# A nanobody against the phosphocarrier protein HPr

Target, HPr: MVEKNITIANPSGLHTRPAKRIVDVARAFASEITFIKEGRDGSAKNLLKLMKLGITLGNTITVRCEGEDESAALESISAALASLSE

Starting nanobody: QVQLVESGGGSVQAGGSLRLSCVASGDISSFYVVGWFRQAPGKEREGVAALRINIGIAYYADSVKGRFTVSLDNAKNTVYLQMNSLKPEDTALYYCAAREYTDDDDDYPLKYTYWGQGTQVTVSA

Here is the predicted structure of the unmutated complex.
């Protein structure tokens, strides 16, 4: 299991389009990928669960990955979050 | 039954390069993801790279990013792992693995269904 704290920097946070992009990245990995915000969590592989977390600009979240490809998953999700522009 | 066969392993000195091949017996374009995994002695197997087959996007573990590149040759049913700037820490048995698309609950851990037997990579100081 690996994890990292990430502060959301894109204007829309994880609204529908940014959230869909994150889900697409997450589904490339076999690992469980969990976003954690203020004690609530949701799978990064499920659009509805991810959006229910209410992640907005300036929020700090924990990205947790667990599985055989957990390191590749964490790196790729981190890069995808950093690349969000809208 | 789909079979995956790795080749291209060997011994090199640090800073060297190797290219691994993963040949599929069936149509490689039917897979959703092909991944590369490695297992060093006394360690758990770890995924180092993954390729989304139909869109050609590759993902990498931080430990190999910038040094390893995954590519696909559809005509040859082959996925390659180009390994550059090799380090002694890259010494491991390398496997390719594949999984098909599944319309499952994403709370469900996904597993790679098909595995090769592995090819040894040894990097000496």
């Amino acid at each position: 299991m690996v994890e990292k704290n990430i502060t959301i920097a894109n204007p829309s946070g994880l609204h529908t389009r940014p959230a869909k992009r994150i889900v697409d990245v997450a589904r490339a990995f076999a690992s469980e990928i969990t976003f954690i915000k203020e004690g609530r969590d949701g799978s990064a592989k499920n659009l509805l669960k991810l959006m229910k977390l209410g992640i907005t600009l300036g929020n700090t979240i924990t990205v947790r990955c667990e599985g055989e490809d957990e390191s590749a998953a964490l790196e790729s999700i981190s890069a995808a979050l950093a690349s969000l522009s809208e | 039954q789909v079979q995956l066969v790795e080749s291209g392993g060997g011994s090199v000195q640090a800073g060297g390069s190797l290219r691994l091949s993963c040949v599929a017996s069936g149509d490689i374009s039917s897979f959703y993801v092909v991944g590369w995994f490695r297992q060093a002695p006394g360690k758990e197997r770890e995924g180092v790279a993954a390729l989304r087959i139909n869109i050609g996007i590759a993902y990498y573990a931080d430990s190999v990013k910038g040094r390893f590149t995954v590519s696909l040759d559809n005509a040859k049913n082959t996925v390659y792992l180009q390994m550059n700037s090799l380090k002694p820490e890259d010494t491991a048995l390398y496997y390719c693995a594949a999984r098909e698309y599944t319309d499952d609950d994403d709370d469900y851990p996904l597993k790679y269904t098909y595995w090769g037997q592995g090819t040894q990579v040894t990097v000496s100081a």

The site on HPr centred on a helix carrying Asp24, Val25, Arg27 and Ala28, and on the following loop residues Phe29 and Ala30. The nanobody met this patch with its three variable loops (CDRs). CDR3 also reached the target's Glu32, Ser43, Lys45 and Lys49, while the framework formed salt bridges with Glu68 and Glu75. Residues are numbered sequentially along each chain, not by an antibody scheme.

All structures and outcomes here were computed, and none was measured in a laboratory. Each round mutated the best design so far, called the baseline, and was compared with it.

## The contacts from Arg27 to Ala30

Round 1 changed the nanobody's Val33 to Ser, Arg52 to Asn and Thr102 to Ser. Val33 in CDR1 and Arg52 in CDR2 had rested on the target's Ala28, and the backbone of Thr102 in CDR3 had hydrogen-bonded to Arg27. The variant ranked far worse, with no reliable pose. Shrinking two side chains around Ala28 may have loosened the fit, although the three effects could not be separated.

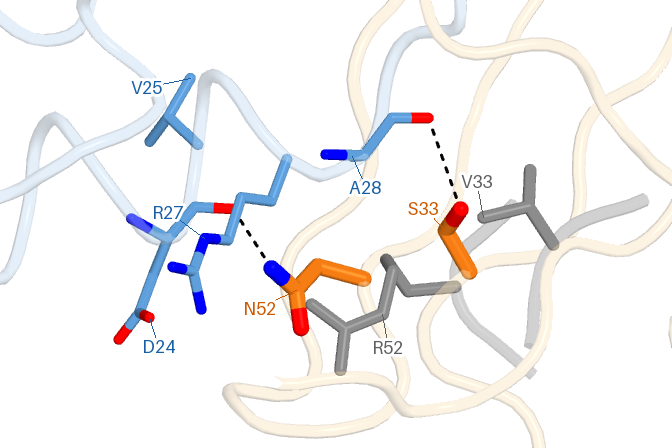
Arg52 to Asn and Val33 to Ser near the target's Asp24, Arg27 and Ala28, with old side chains gray, new ones orange and target residues blue. In every panel, a dashed line is a polar contact in that particular model; the text counts only contacts that most of the models share.

Round 2 combined Arg52 to Asn with two CDR3 mutations, Leu110 to Pro and Tyr112 to Lys. Both CDR3 residues had lain against the target's Ala30, and Leu110 also shared a backbone hydrogen bond with it. The set was predicted to diminish binding sharply, and its placement was uncertain. Proline lacks an amide hydrogen, so disruption of that backbone pairing was one possible cause.

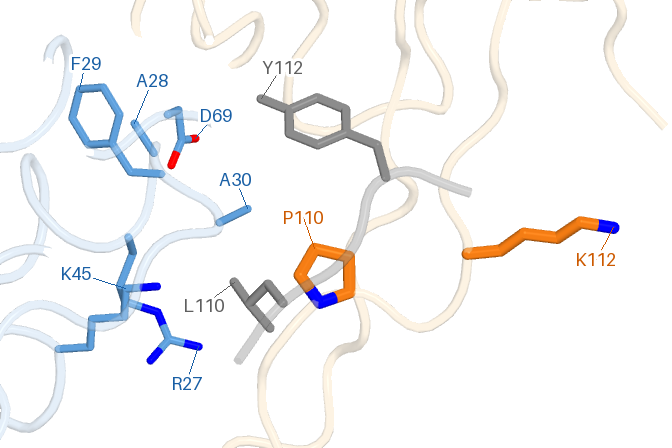
Leu110 to Pro and Tyr112 to Lys, laid onto the baseline pose near the target's Phe29 and Ala30.

In round 3 the only mutation was Arg99 to Tyr, at a CDR3 residue that had hydrogen-bonded to the target backbone at Arg27 and Ala28. This design was expected to be a much weaker binder, and no dependable complex emerged. Arginine can donate to several carbonyls at once, and with its neighbours unchanged, tyrosine apparently could not stand in for it.

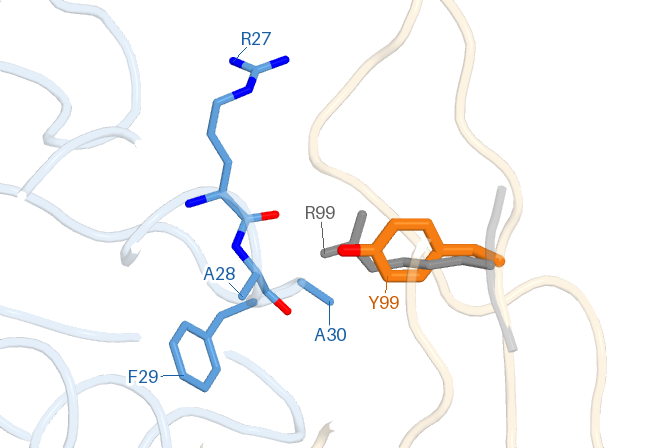
Arg99 to Tyr, laid onto the baseline pose beside the target's Arg27 and Ala28.

Round 4 made Tyr32 to Met, Leu110 to Phe and Tyr112 to Glu. Tyr32 in CDR1 had only grazed the target's Arg27, while the other two had covered Ala30. The design ranked far worse and could not be placed with confidence. A bulkier ring and a new charge may together have suited that small methyl group poorly.

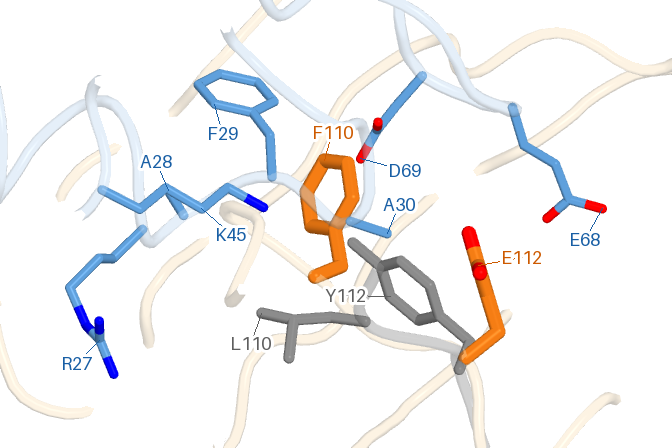
Leu110 to Phe and Tyr112 to Glu, laid onto the baseline pose near the target's Ala30.

## The CDR1 edge and the CDR2 face

Round 5 changed Ser30 to Arg, at a CDR1 position with no lasting contact to HPr. The mutation was predicted to diminish binding. The arginine found no steady partner either, so the contacts did not explain the loss.

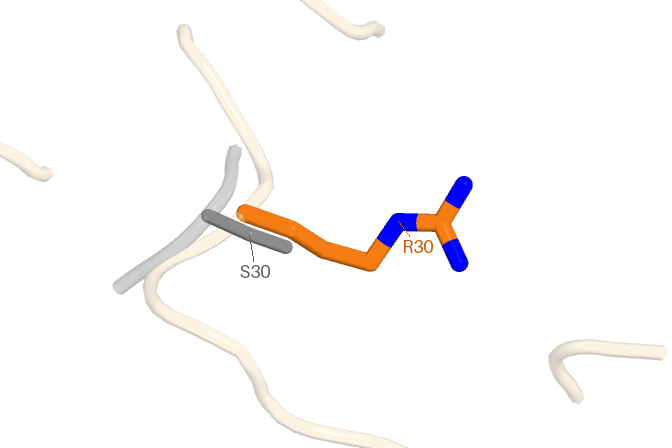
Ser30 to Arg, with no target residue close enough to be drawn.

Round 6 brought together Ala50 to Tyr, Tyr59 to Val and Tyr112 to Glu. In CDR2, Ala50 had brushed the target's Ala28, and Tyr59 had spread across Val25, Ala28, Phe29 and Ser76. Tyr112 had touched Ala30. The variant was expected to be a far weaker binder and had no trustworthy pose. Crowding at position 50 and the loss of a broad surface at 59 were both plausible causes.

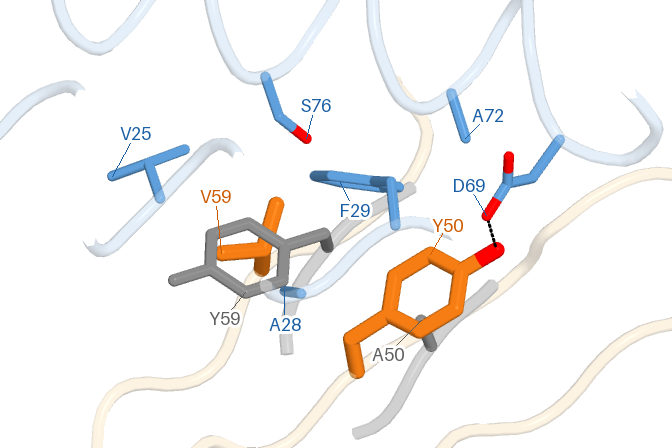
Tyr59 to Val and Ala50 to Tyr near the target's Val25, Ala28, Phe29 and Ser76.

## The outer reach of CDR3, and position 52

Round 7 changed Asp106 to Leu. This CDR3 aspartate had lain against the target's Lys45 and hydrogen-bonded through its backbone to Ser43. The design ranked far worse, and its binding mode was unresolved. Leucine could have kept a backbone bond in principle, so the cost may have come from losing a negative charge beside the lysine or from reshaping the loop.

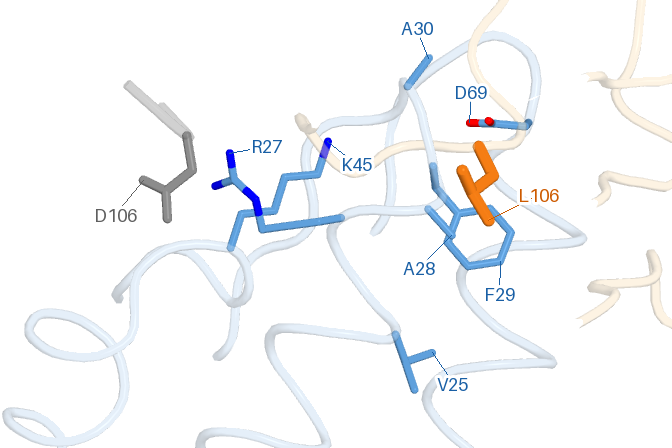
Asp106 to Leu, laid onto the baseline pose with the target's Arg27, Ala30 and Lys45.

Round 8 paired Arg52 to Met with Asp106 to Tyr and Pro109 to Asn. The old residues had touched the target's Ala28, its Ser43 and Lys45, and its Glu32, respectively. Together the mutations were predicted to diminish binding greatly, leaving no convincing pose. The loss of Asp106 again was suggestive but did not single out a cause.

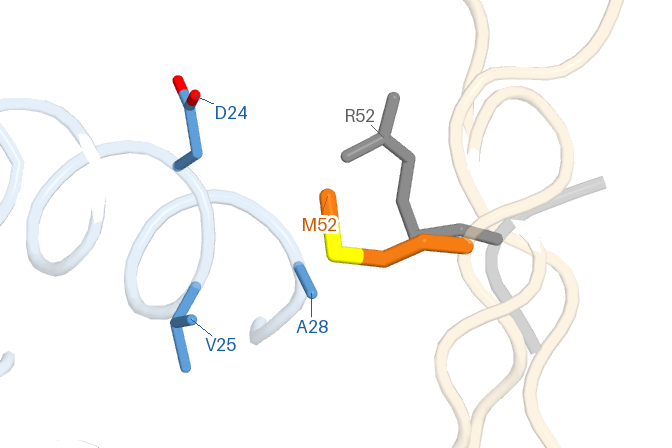
Arg52 to Met near the target's Asp24, Val25 and Ala28.

Round 9 isolated Arg52 to Asn, shortening a side chain that had leaned on the target's Ala28. The result ranked far worse, again without a reliable complex. In the starting arrangement, asparagine may have been too short to fill the space that arginine occupied.

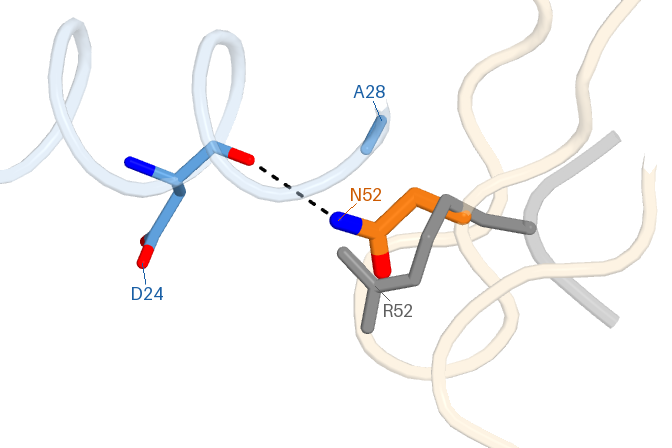
Arg52 to Asn beside the target's Asp24 and Ala28.

Round 10 made Pro109 to Lys, where the proline had sat against the target's Glu32. This variant was expected to be a stronger binder and became the baseline. Lys109 only skimmed Ala30, the nanobody's Tyr108 took over the contact with Glu32, and Asp107 lost its salt bridge to the target's Lys49. The lysine formed no salt bridge of its own, so the gain may have come from letting the loop settle differently without proline's rigid ring.

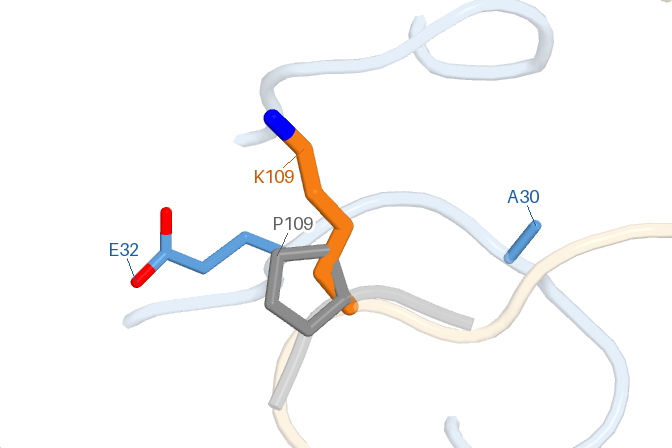
Pro109 to Lys near the target's Ala30 and Glu32.

## Positions 52 and 99 around Ala28

Round 11 combined Arg52 to Asn, Arg99 to Tyr and Tyr112 to Lys. The old residues had contacted the target's Ala28, the backbone of Arg27 and Ala28, and Ala30, in that order. The design ranked far worse. In a shifted pose, Asn52 hydrogen-bonded to the backbone of Asp24, Tyr99 lay on Phe29 and Ala30, and Lys112 had no steady partner. These and other new contacts apparently did not offset the losses, which included the nanobody's Lys65 salt bridge to Glu75 and its Thr102 bond to Arg27.

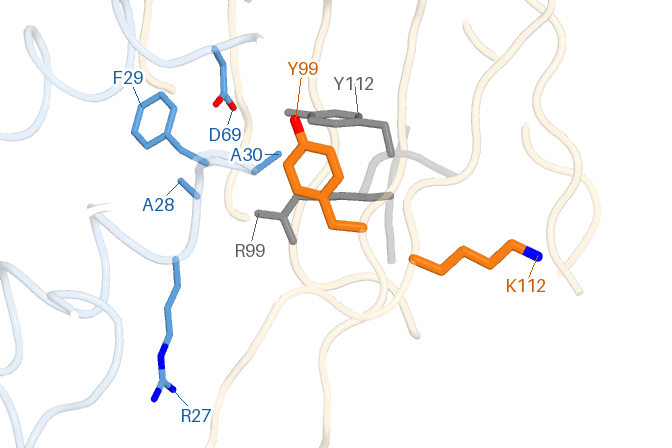
Arg99 to Tyr and Tyr112 to Lys near the target's Arg27, Phe29 and Ala30.

Round 12 changed Arg99 to Lys, keeping a positive charge at the residue that bonded to the target backbone at Arg27 and Ala28. The mutation was predicted to diminish binding severely, and no pose was well supported. The baseline arrangement probably relied on the reach and flat, forked shape of the guanidinium group as well as its charge.

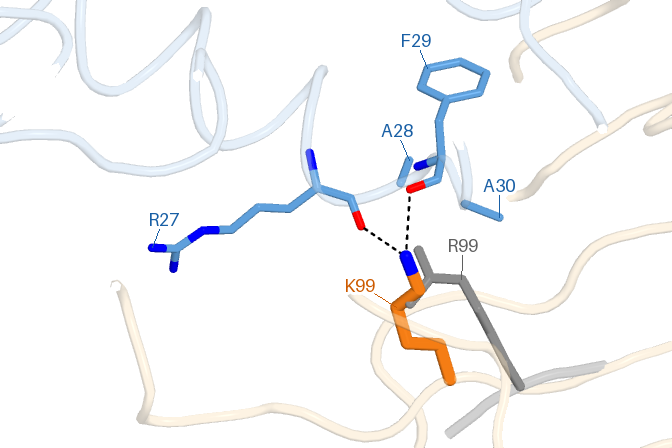
Arg99 to Lys beside the target's Arg27 and Ala28.

Round 13 returned to Arg52 to Asn, at the contact with the target's Ala28, now with Lys109 present. The design was expected to be a much weaker binder and could not be docked reliably. The altered CDR3 evidently did not compensate for the shorter side chain.

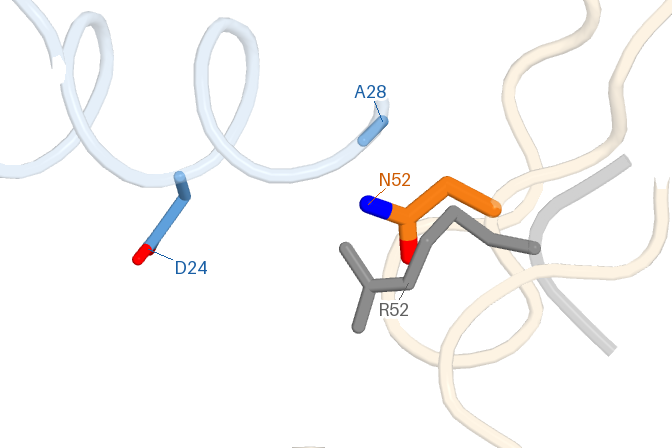
Arg52 to Asn with the target's Asp24 and Ala28.

Round 14 joined Val33 to Ser, Arg52 to Asn and Arg99 to Tyr. All three old residues had touched the target's Ala28, and Arg99 had also bonded to the backbone of Arg27. The combination ranked better and was carried forward as the baseline.

The pose shifted. Ser33 and Asn52 both stayed against Ala28, Asn52 hydrogen-bonded to the backbone of Asp24, and Tyr99 settled on Ala30. The nanobody's Ala50 now met Ala28 and Phe29, and Phe37 gained Asp69, while contacts from Gly47 to Glu68, Tyr59 to Ser76 and Ala61 to Ala72 were lost. Smaller side chains at 33 and 52 may have let the helix sit closer, in a position that suited tyrosine at 99. Asn52 and Tyr99 had each ranked far worse alone, and also together alongside Val33 and Lys112, so the benefit appeared to depend on the combination.

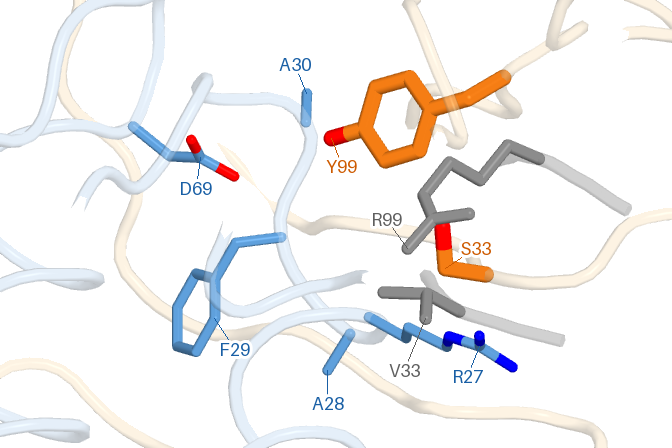
Arg99 to Tyr and Val33 to Ser near the target's Ala28, Phe29 and Ala30.

## The rim of the interface

Round 15 changed Tyr112 to Lys, at a position that no longer had a steady contact with HPr. The variant ranked about the same, and the baseline was kept. Lys112 also stayed clear of the target. Elsewhere, gains at the target's Glu68 and Lys45 may have balanced lost hydrogen bonds to Asn46 and Arg27.

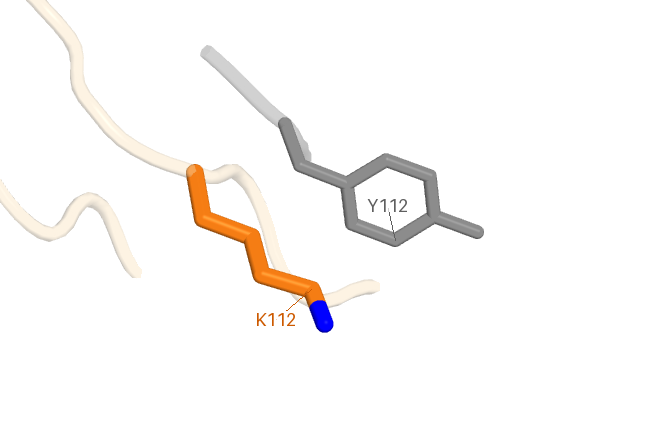
Tyr112 to Lys, with no target residue near enough to be drawn.

Round 16 made Asn54 to Gly in CDR2, with Asp103 to Glu and Lys111 to Arg in CDR3. None of the old residues had held a lasting contact with the target. The design was expected to be a far weaker binder, and its pose was uncertain. The contacts offered no explanation, though loop shape may have been disturbed.

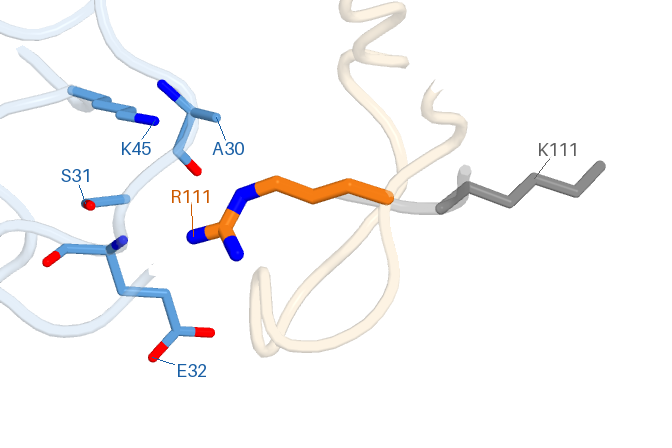
Lys111 to Arg, laid onto the baseline pose near the target's Ala30, Ser31 and Glu32.

Round 17 combined Tyr101 to Phe, Thr102 to Ser and Tyr112 to Lys in CDR3. Tyr101 had hydrogen-bonded to the backbone of the target's Phe29, while the other two had no steady partners. The set was predicted to boost binding and became the baseline. Phe101 rested on Ala30, Ser102 and Lys112 made no lasting contact, and Ser33 gained a hydrogen bond to the backbone of Ala28. A nonpolar ring may have suited Ala30's methyl group, but the phenylalanine was never tested alone.

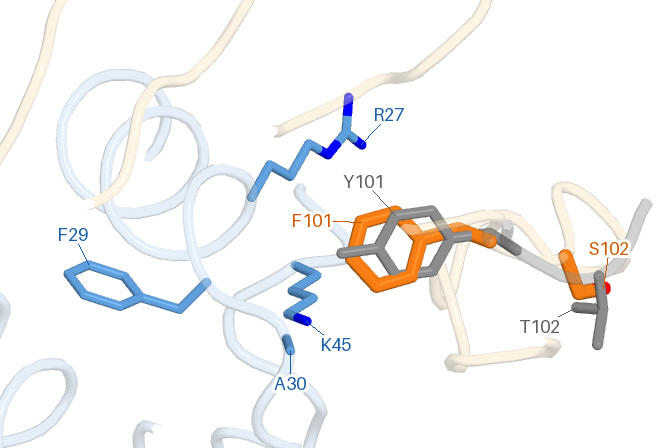
Tyr101 to Phe and Thr102 to Ser near the target's Arg27, Phe29 and Ala30.

Round 18 made Tyr59 to Leu, Asp106 to Pro and Leu110 to Ile. Tyr59 had covered the target's Val25, Ala28 and Phe29. Asp106 had lightly touched Arg27, Lys45 and Asn46, and Leu110 had brushed Ala30 and Glu32. The variant ranked worse. Leu59 kept Val25 and Phe29 and reached Ser76, but left Ala28. Pro106 made a backbone hydrogen bond to Asn46, and Ile110 pressed on Ala30 while Phe101 lost that contact. Removing aromatic cover from both alanines may have outweighed the gains.

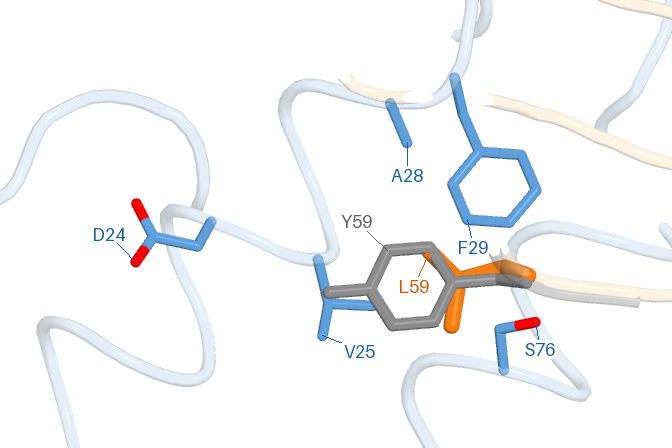
Tyr59 to Leu near the target's Val25, Ala28, Phe29 and Ser76.

## The whole interface

The best design came from round 17. It ranked far better than the start and had a confidently predicted interface. It carried Val33 to Ser, Arg52 to Asn, Arg99 to Tyr, Tyr101 to Phe, Thr102 to Ser, Pro109 to Lys and Tyr112 to Lys.

Final nanobody: QVQLVESGGGSVQAGGSLRLSCVASGDISSFYSVGWFRQAPGKEREGVAALNINIGIAYYADSVKGRFTVSLDNAKNTVYLQMNSLKPEDTALYYCAAYEFSDDDDDYKLKKTYWGQGTQVTVSA

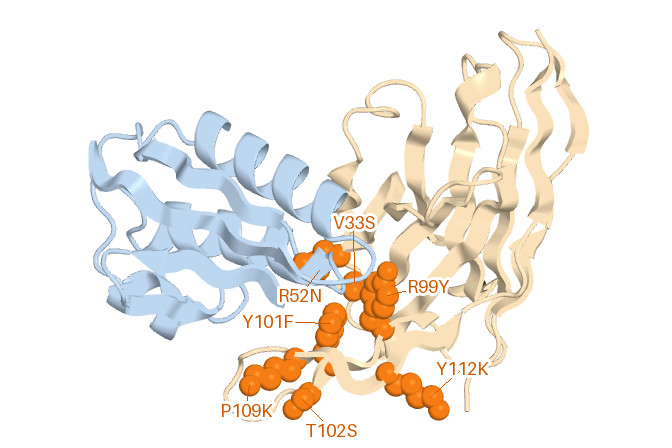
The final complex, with HPr pale blue, the nanobody pale orange and side chains that differ from the start shown as orange spheres.

The predictions favored a close fit around HPr's Ala28, Phe29 and Ala30. On the nanobody, that meant small polar residues at 33 and 52 bonding to the target backbone at Ala28 and Asp24, a compact Ala50, and a broad aromatic Tyr59 across Val25, Ala28 and Phe29. Aromatic rings at 99 and 101 covered Ala30. Ser33, Asn52 and Tyr99 were favored as a set, and without that set arginine was preferred at both 52 and 99.

Around this core, the favored design matched the target's charges. Framework Arg45 paired with Glu68, which Phe37 and Trp115 also touched. In CDR3, Asp107 again paired with Lys49, Asp105 and Asp107 bonded to Asn46, and Tyr108 lay on Arg27 and Lys45. Lysine was preferred to proline at 109.

The predictions argued against changing 52 or 99 alone, and against replacing Asp106 with leucine. Every design that altered Tyr59 or Leu110 also ranked worse, although always with other mutations present. Positions without direct contacts called for caution too, since even mutations there could diminish predicted binding.